Designing a minibinder against UPF0235 protein APZ41_010240

The target is UPF0235 protein APZ41_010240 from Acetobacteraceae. The site combines a loop and strand near its N-terminus with a glutamate-bearing helix near its C-terminus, and the 79-residue binder meets it with two helices. All structures and binding outcomes here come from computed predictions, not measurements.

Target sequence: MSGGRTLFPLAWRVVPEGLELRVRAQPKARRPGITGVVEGADGPRLRVAVSPAPEDGRATRAVVEALAEALRVPPSAITLLAGAASREKTFRIQGEAEGLAAVLEQWA

Starting binder: SEFEAALRILERMERRIERRLRRARRTGTPAEIRRVERQSRRKTRRGIRFAIDAYEAEPEPTPEMVEQYRRLLERLARQ

Structure prediction before any mutation:
């Protein structure tokens, strides 16, 4: 059962304790914020525009802060799972999954 | 469970899609209506697959969950 979860039909999926969210970071943005869902080669990702240059730690931190503000969760509820050195990042977001998804659907 | 949460999320998505369709049909040009209809079918298929993905992660699905999953597969086949 669990070994079959290779598809990501939306930019997020339900996991224990919350959601897993796939992101495309857009560094050096003039207008920071969540800007929509974009299609990548490996499926949809939530595009998050951030002001810092693409250096790893700063862009990741800025994405976490933008997500935390939008989802109204503390930054500590957001864990980077993959993509520290990449614009394509995956996060786990602790929280009630339906409430988190309701916010994210604004940009779907 | 994750599947039950995913079903509630799908239901919310469907209500949102329906509202967009109603608005487009009320105020849109024929081309705009067709575009929104295509987008709505695509989003519905993705939402159904999203719920199916959550079912596949259930370690011990109940009989009701199995029936809900079966209905999702039927809906996907009709899309």
């Amino acid at each position: 059962m669990s070994g079959g979860r290779t598809l990501f039909p939306l930019a997020w999926r339900v996991v224990p304790e919350g959601l897993e969210l796939r992101v495309r970071a857009q560094p050096k943005a003039r207008r920071p914020g969540i800007t929509g869902v974009v299609e990548g080669a490996d499926g949809p990702r939530l595009r998050v525009a951030v002001s810092p240059a693409p250096e790893d730690g700063r862009a990741t931190r800025a994405v976490v802060e933008a997500l935390a503000e939008a989802l109204r969760v503390p930054p500590s509820a957001i864990t980077l799972l993959a993509g520290a050195a990449s614009r394509e990042k995956t996060f786990r977001i602790q929280g009630e999954a339906e409430g988190l998804a309701a916010v994210l659907e604004q940009w779907a | 469970s994750e599947f039950e949460a995913a079903l509630r999320i799908l239901e919310r998505m469907e209500r949102r899609i329906e509202r967009r369709l109603r608005r487009a049909r009320r105020t849109g040009t024929p081309a705009e209506i067709r575009r929104v209809e295509r987008q709505s079918r695509r989003k519905t298929r993705r939402g159904i697959r999203f719920a199916i993905d959550a079912y596949e992660a259930e370690p011990e699905p109940t009989p009701e969950m199995v029936e809900q999953y079966r209905r999702l597969l039927e809906r996907l086949a009709r899309q």

Each design makes one substitution in the incumbent, the best binder so far.

The first is R16Y, in binder helix 1, where arginine rests against target Glu105. Predicted affinity worsens. Tyrosine finds no steady contact, so a flexible, positive side chain probably suits this acidic neighbor better.

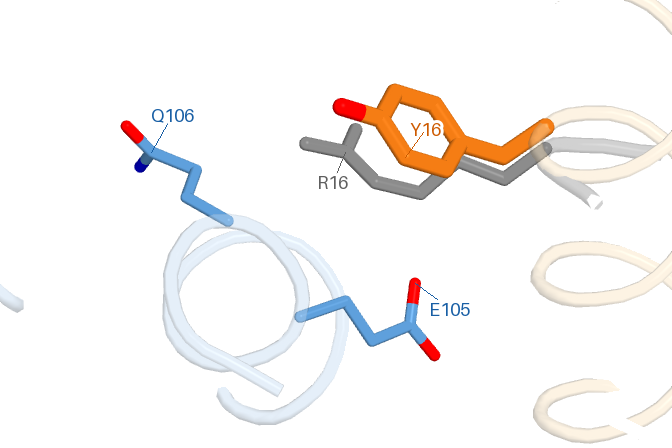
R16Y beside target Glu105 and Gln106, with the old side chain gray, the new one orange and target residues blue. The close-ups each come from a single predicted structure, whose polar contacts are dashed; the text follows the consensus of the predictions, so the two can differ.

R46V replaces a helix 2 arginine that forms a salt bridge with target Glu39. The variant is predicted to bind far less strongly than the incumbent. Valine touches target Pro9 and Leu10 but cannot pair with a charge, a likely cause of the drop. Binder Met13 also loses target Leu10, and binder Phe50 loses target Arg13.

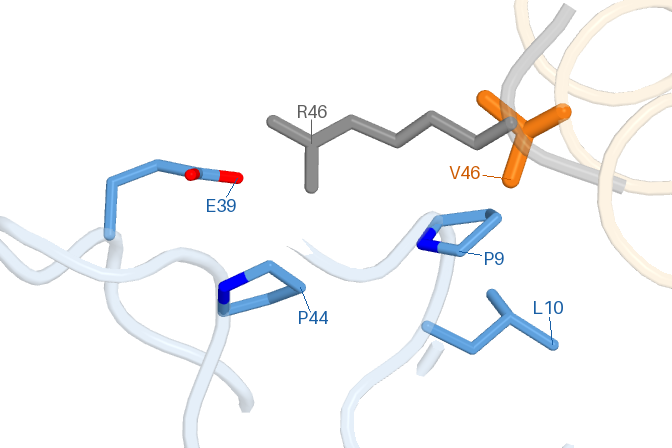
R46V with target Pro9, Leu10, Glu39 and Pro44.

R46F trades the same bridging arginine for an aromatic ring. The short version: much worse predicted binding. The binder cannot be placed with confidence, which suggests that bulk is no substitute for charge.

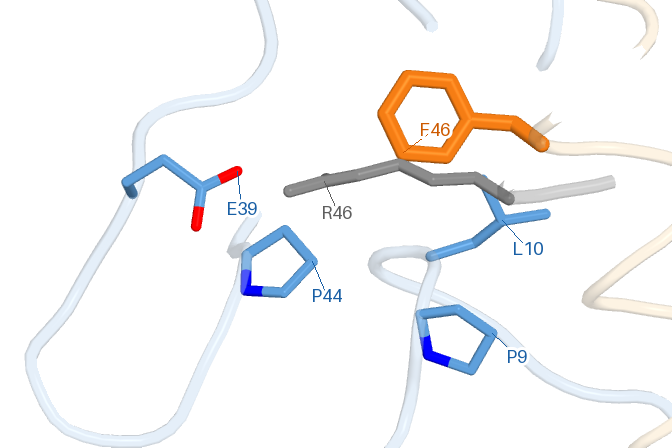
R46F with target Pro9, Leu10, Glu39 and Pro44.

E56H changes a helix 2 glutamate that only grazes target Ser2. This makes for a better predicted binder, which becomes the incumbent. Histidine has no steady partner, and binder Lys43 loses its hydrogen bond to the backbone of target Ala108, so the contacts don't explain the gain.

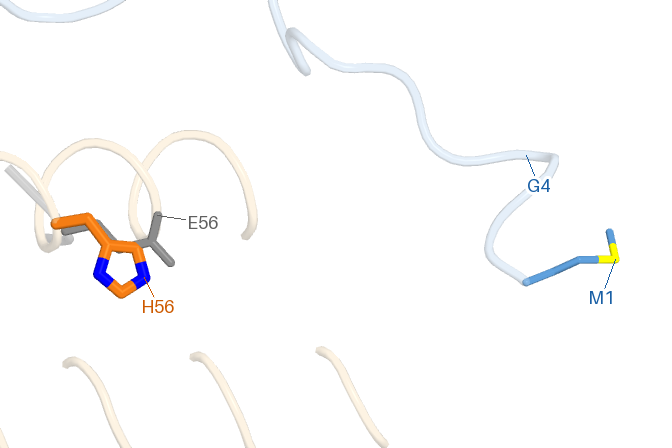
E56H with target Met1 and Gly4.

R46Q replaces an arginine that now lies against target Pro9 as well as pairing with Glu39. Computed affinity falls sharply. Glutamine only brushes target Pro9 and Leu10, and binder Arg16 loses a hydrogen bond to the backbone of target Glu105. Polarity without charge seems insufficient.

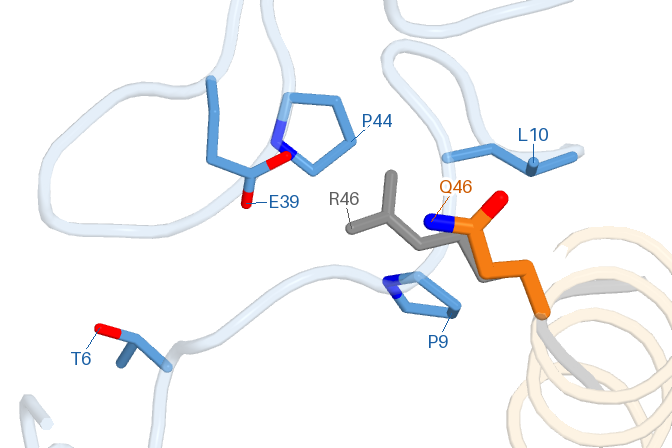
R46Q with target Pro9, Leu10 and Glu39.

F50L alters the helix 2 ring that nestles among target Leu10, Trp12, Arg13 and Val14. The variant is expected to bind much more weakly than the incumbent. No reliable pose emerges; leucine is hydrophobic, but may be too small to span this patch.

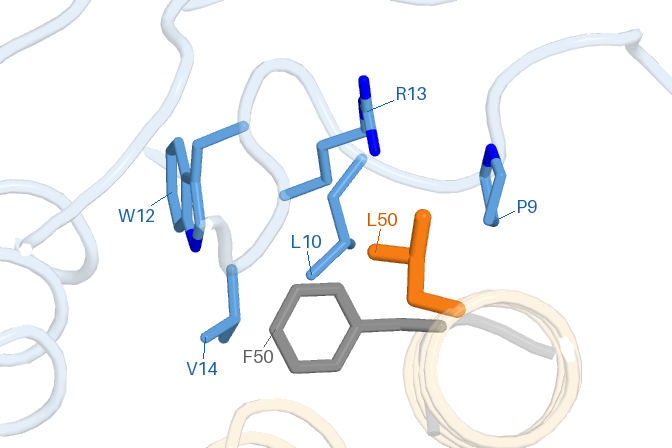
F50L laid onto the earlier design's pose, with target Leu10, Trp12, Arg13 and Val14.

F50D puts a carboxylate in place of that ring on the target's Leu10 to Val14 patch. In short, binding is predicted to be far worse. The pose is again uncertain. Aspartate presumably gives up the packing and adds the cost of burying a charge.

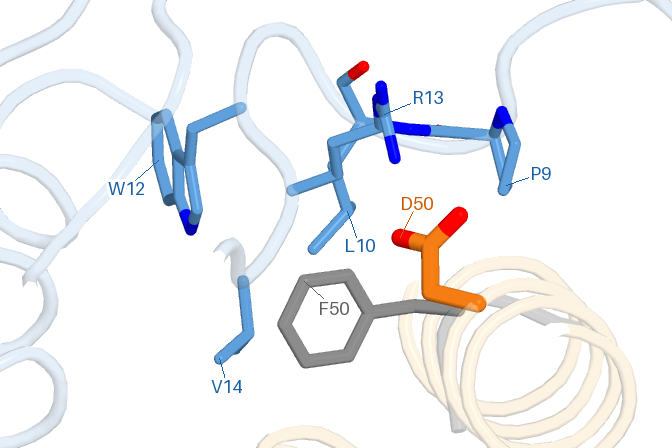
F50D laid onto the earlier design's pose, with target Leu10, Trp12, Arg13 and Val14.

M13Q changes a helix 1 methionine that leans on target Leu10. That makes for a far worse predicted binder, with no dependable placement. Glutamine is similar in length, so the nonpolar character of methionine is probably what matters.

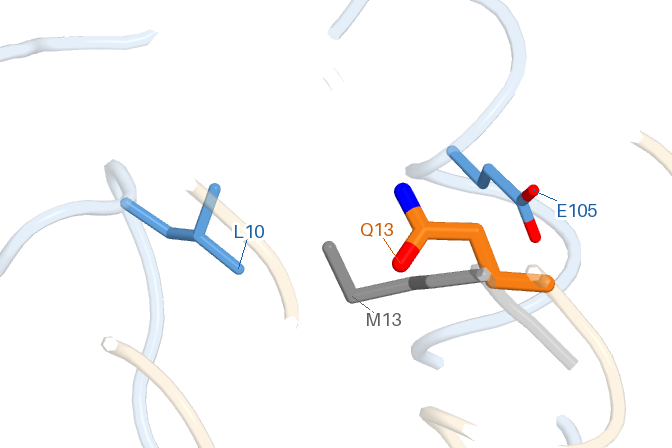
M13Q with target Leu10 and Glu105.

R46F comes up again, now in a binder carrying His56, replacing the arginine that touches target Pro9 and Glu39. Predicted affinity drops steeply. As before, no convincing pose appears, consistent with a need for the salt bridge.

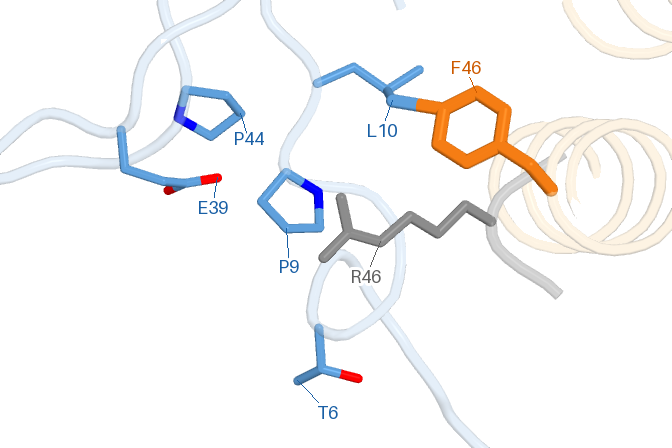
R46F with target Thr6, Pro9, Leu10 and Glu39.

E2M sits at the start of helix 1, where glutamate lies across target Val14, Val15 and Pro16. The variant is predicted to bind more strongly than the incumbent and takes its place, keeping E56H. Methionine touches the same residues. They are all nonpolar, so covering them with an uncharged chain probably avoids the cost of stripping water from a carboxylate.

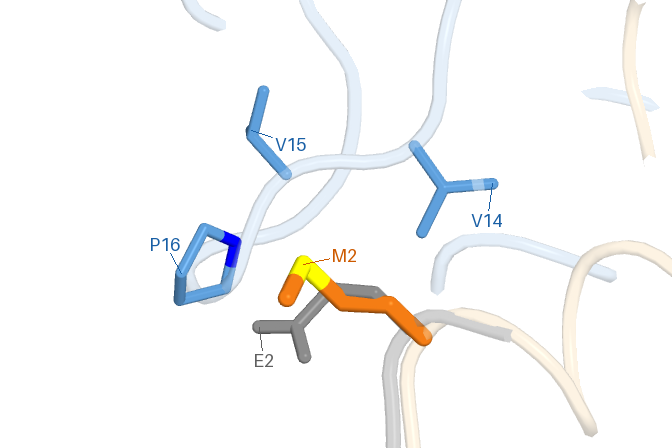
E2M with target Val14, Val15 and Pro16.

F50L is repeated on this incumbent, where the ring still meets target Leu10, Trp12, Arg13 and Val14. The short version: far weaker predicted binding. Leucine keeps only target Leu10, which binder Met13 no longer reaches. This supports the idea that the patch needs a broad side chain.

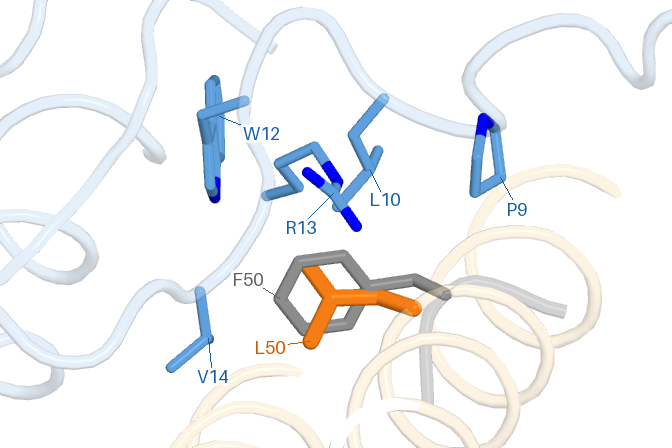
F50L with target Leu10, Trp12, Arg13 and Val14.

M2F replaces the methionine covering target Val14, Val15 and Pro16. The result is a much poorer predicted binder. Phenylalanine has the same partners, so contacts alone don't explain it; perhaps a rigid ring fits them less comfortably.

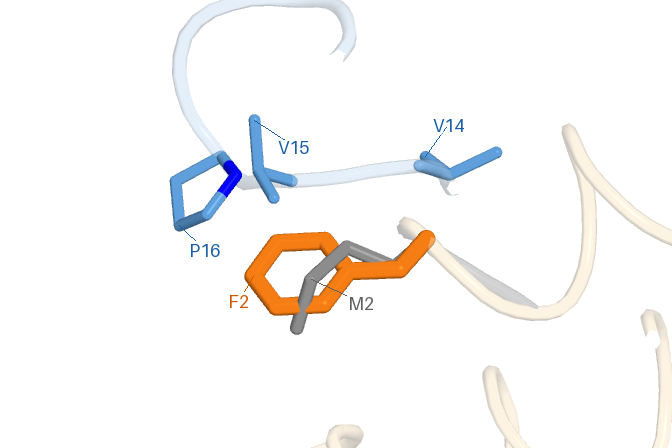
M2F with target Val14, Val15 and Pro16.

M2L swaps that methionine for leucine over the same target residues. Modelled affinity is about maintained, and the incumbent stays. Leucine preserves the packing, while binder Arg49 comes close to the like-charged target Arg5. A medium-sized aliphatic chain appears to be enough here.

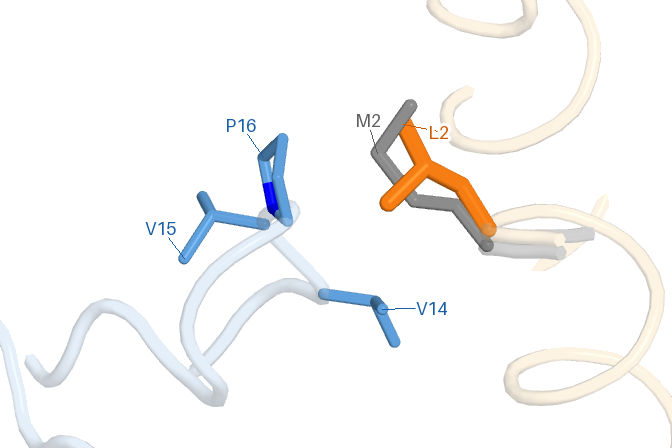
M2L with target Val14, Val15 and Pro16.

R46M exchanges the arginine at target Pro9 and Glu39 for another long, flexible residue. The variant is computed to bind far less strongly than the incumbent. Methionine keeps the proline contact but loses the salt bridge, the clearest hint that charge is what counts at this position.

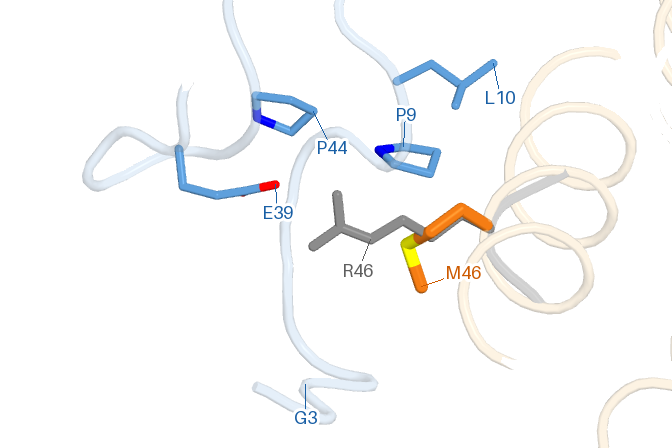
R46M with target Pro9, Leu10 and Glu39.

A6N enlarges a helix 1 alanine that just skims target Val14. In brief, binding is expected to be worse. Asparagine contacts target Phe8 and Val14 and hydrogen-bonds to the latter's backbone, but the pose shifts. Binder Ala5 picks up target Val14 and Glu98, and binder Met13 gains target Pro9. Meanwhile, binder Arg8 and Ile9 lose their packing against target Glu98, and binder Arg12 leaves target Ala102. The new contacts apparently don't repay the disturbance.

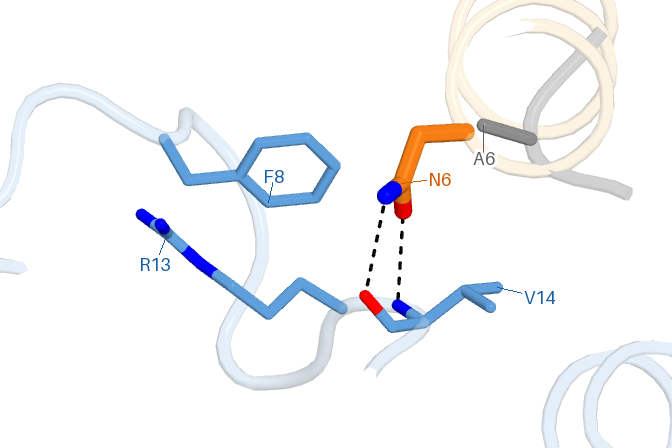
A6N with target Phe8, Arg13 and Val14.

A6T puts a branched residue in place of the same alanine beside target Val14. This makes for a far worse predicted binder, without a trustworthy pose. Space may be tight here, and threonine also favors helices less than alanine does.

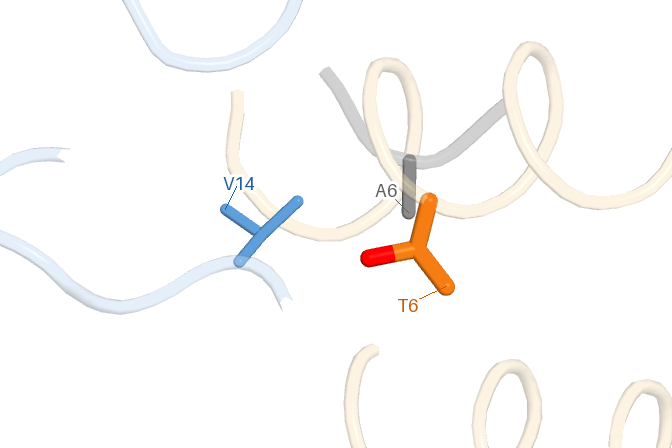
A6T with target Val14.

R16Y returns, with the arginine now both resting on target Glu105 and hydrogen-bonding to its backbone. Predicted affinity worsens greatly. Tyrosine again holds no lasting contact, and although binder Arg12 now reaches that glutamate, it seems unable to compensate.

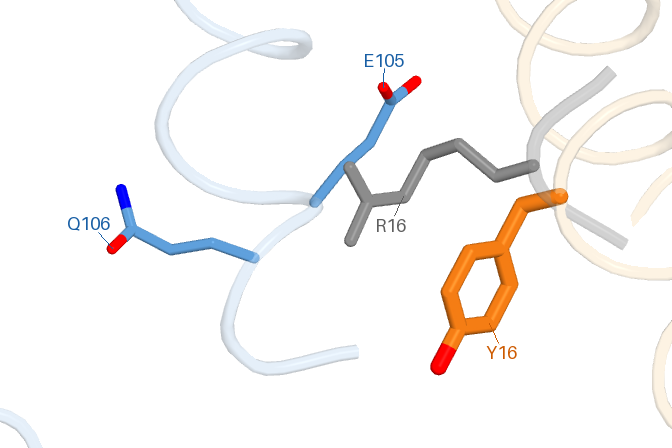
R16Y with target Glu105 and Gln106.

R8K changes a helix 1 arginine that lies along target Glu98 and forms a salt bridge with it. The variant is expected to bind about as strongly as the incumbent, which is retained. Lysine keeps the packing without the bridge, suggesting that a nearby positive charge may suffice.

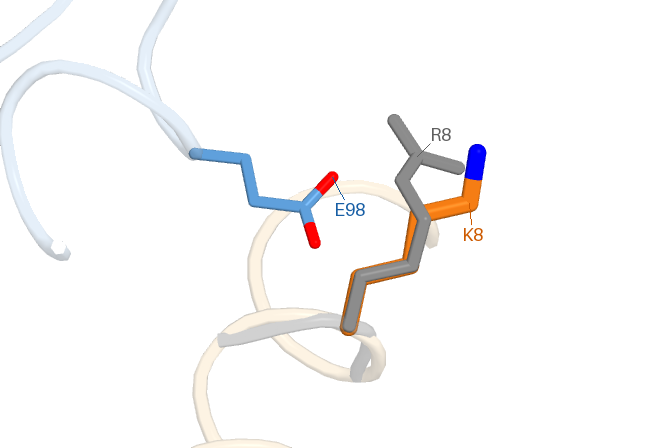
R8K with target Glu98.

A5L enlarges a helix 1 alanine in light contact with target Val14 and Ala97. The short version: much worse modelled binding. Leucine presses against both and against target Glu98. Binder Arg16 gains a salt bridge to target Glu105, and binder Phe50 trades target Val14 for Pro9, while binder Ile9 and Arg12 lose target Glu98 and Ala102, respectively. The extra bulk probably acts as a wedge.

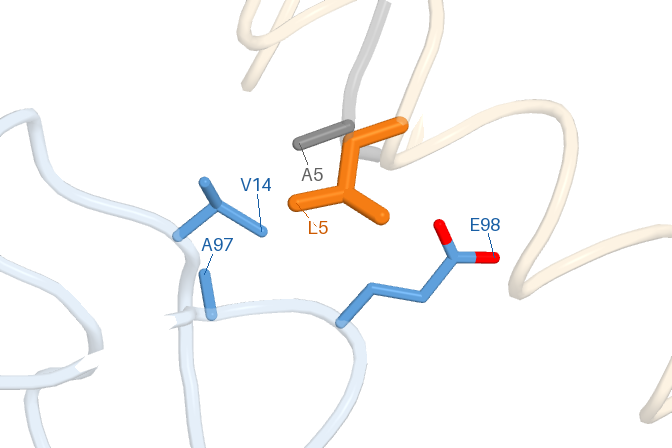
A5L with target Val14, Ala97 and Glu98.

The best design overall carries E2M and E56H. It has a confidently modelled interface and is predicted to bind far better than the start.

Final binder: SMFEAALRILERMERRIERRLRRARRTGTPAEIRRVERQSRRKTRRGIRFAIDAYHAEPEPTPEMVEQYRRLLERLARQ

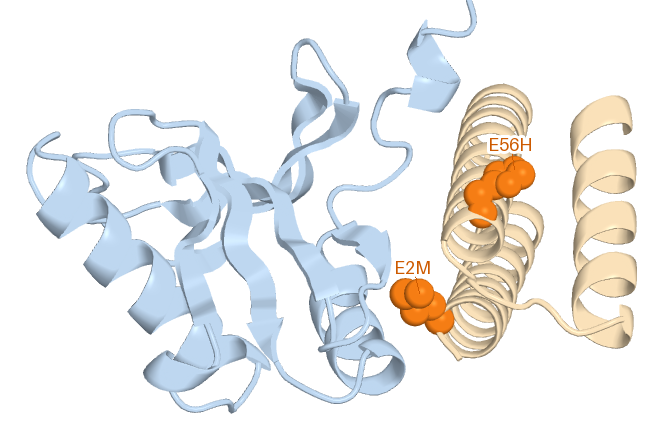
The final complex, with the target pale blue, the binder pale orange and the E2M and E56H side chains as orange spheres.

So what does this target want? On binder helix 2, the predictions favor a broad aromatic Phe50 across target Leu10, Trp12, Arg13 and Val14, and Arg46 paired with target Glu39. Histidine is preferred to glutamate at binder position 56, for no evident structural reason.

On binder helix 1, they favor methionine or leucine at position 2 over target Val14 to Pro16, and nonpolar Met13 against target Leu10. Binder Arg16 suits target Glu105, and either arginine or lysine at binder position 8 suits target Glu98.

The predictions argue against a neutral residue at binder position 46, a smaller one at 50, a polar one at 13, and an aromatic ring at 2 or 16. They also favor keeping binder Ala5 and Ala6 small, since larger residues there can add contacts and still lower predicted affinity.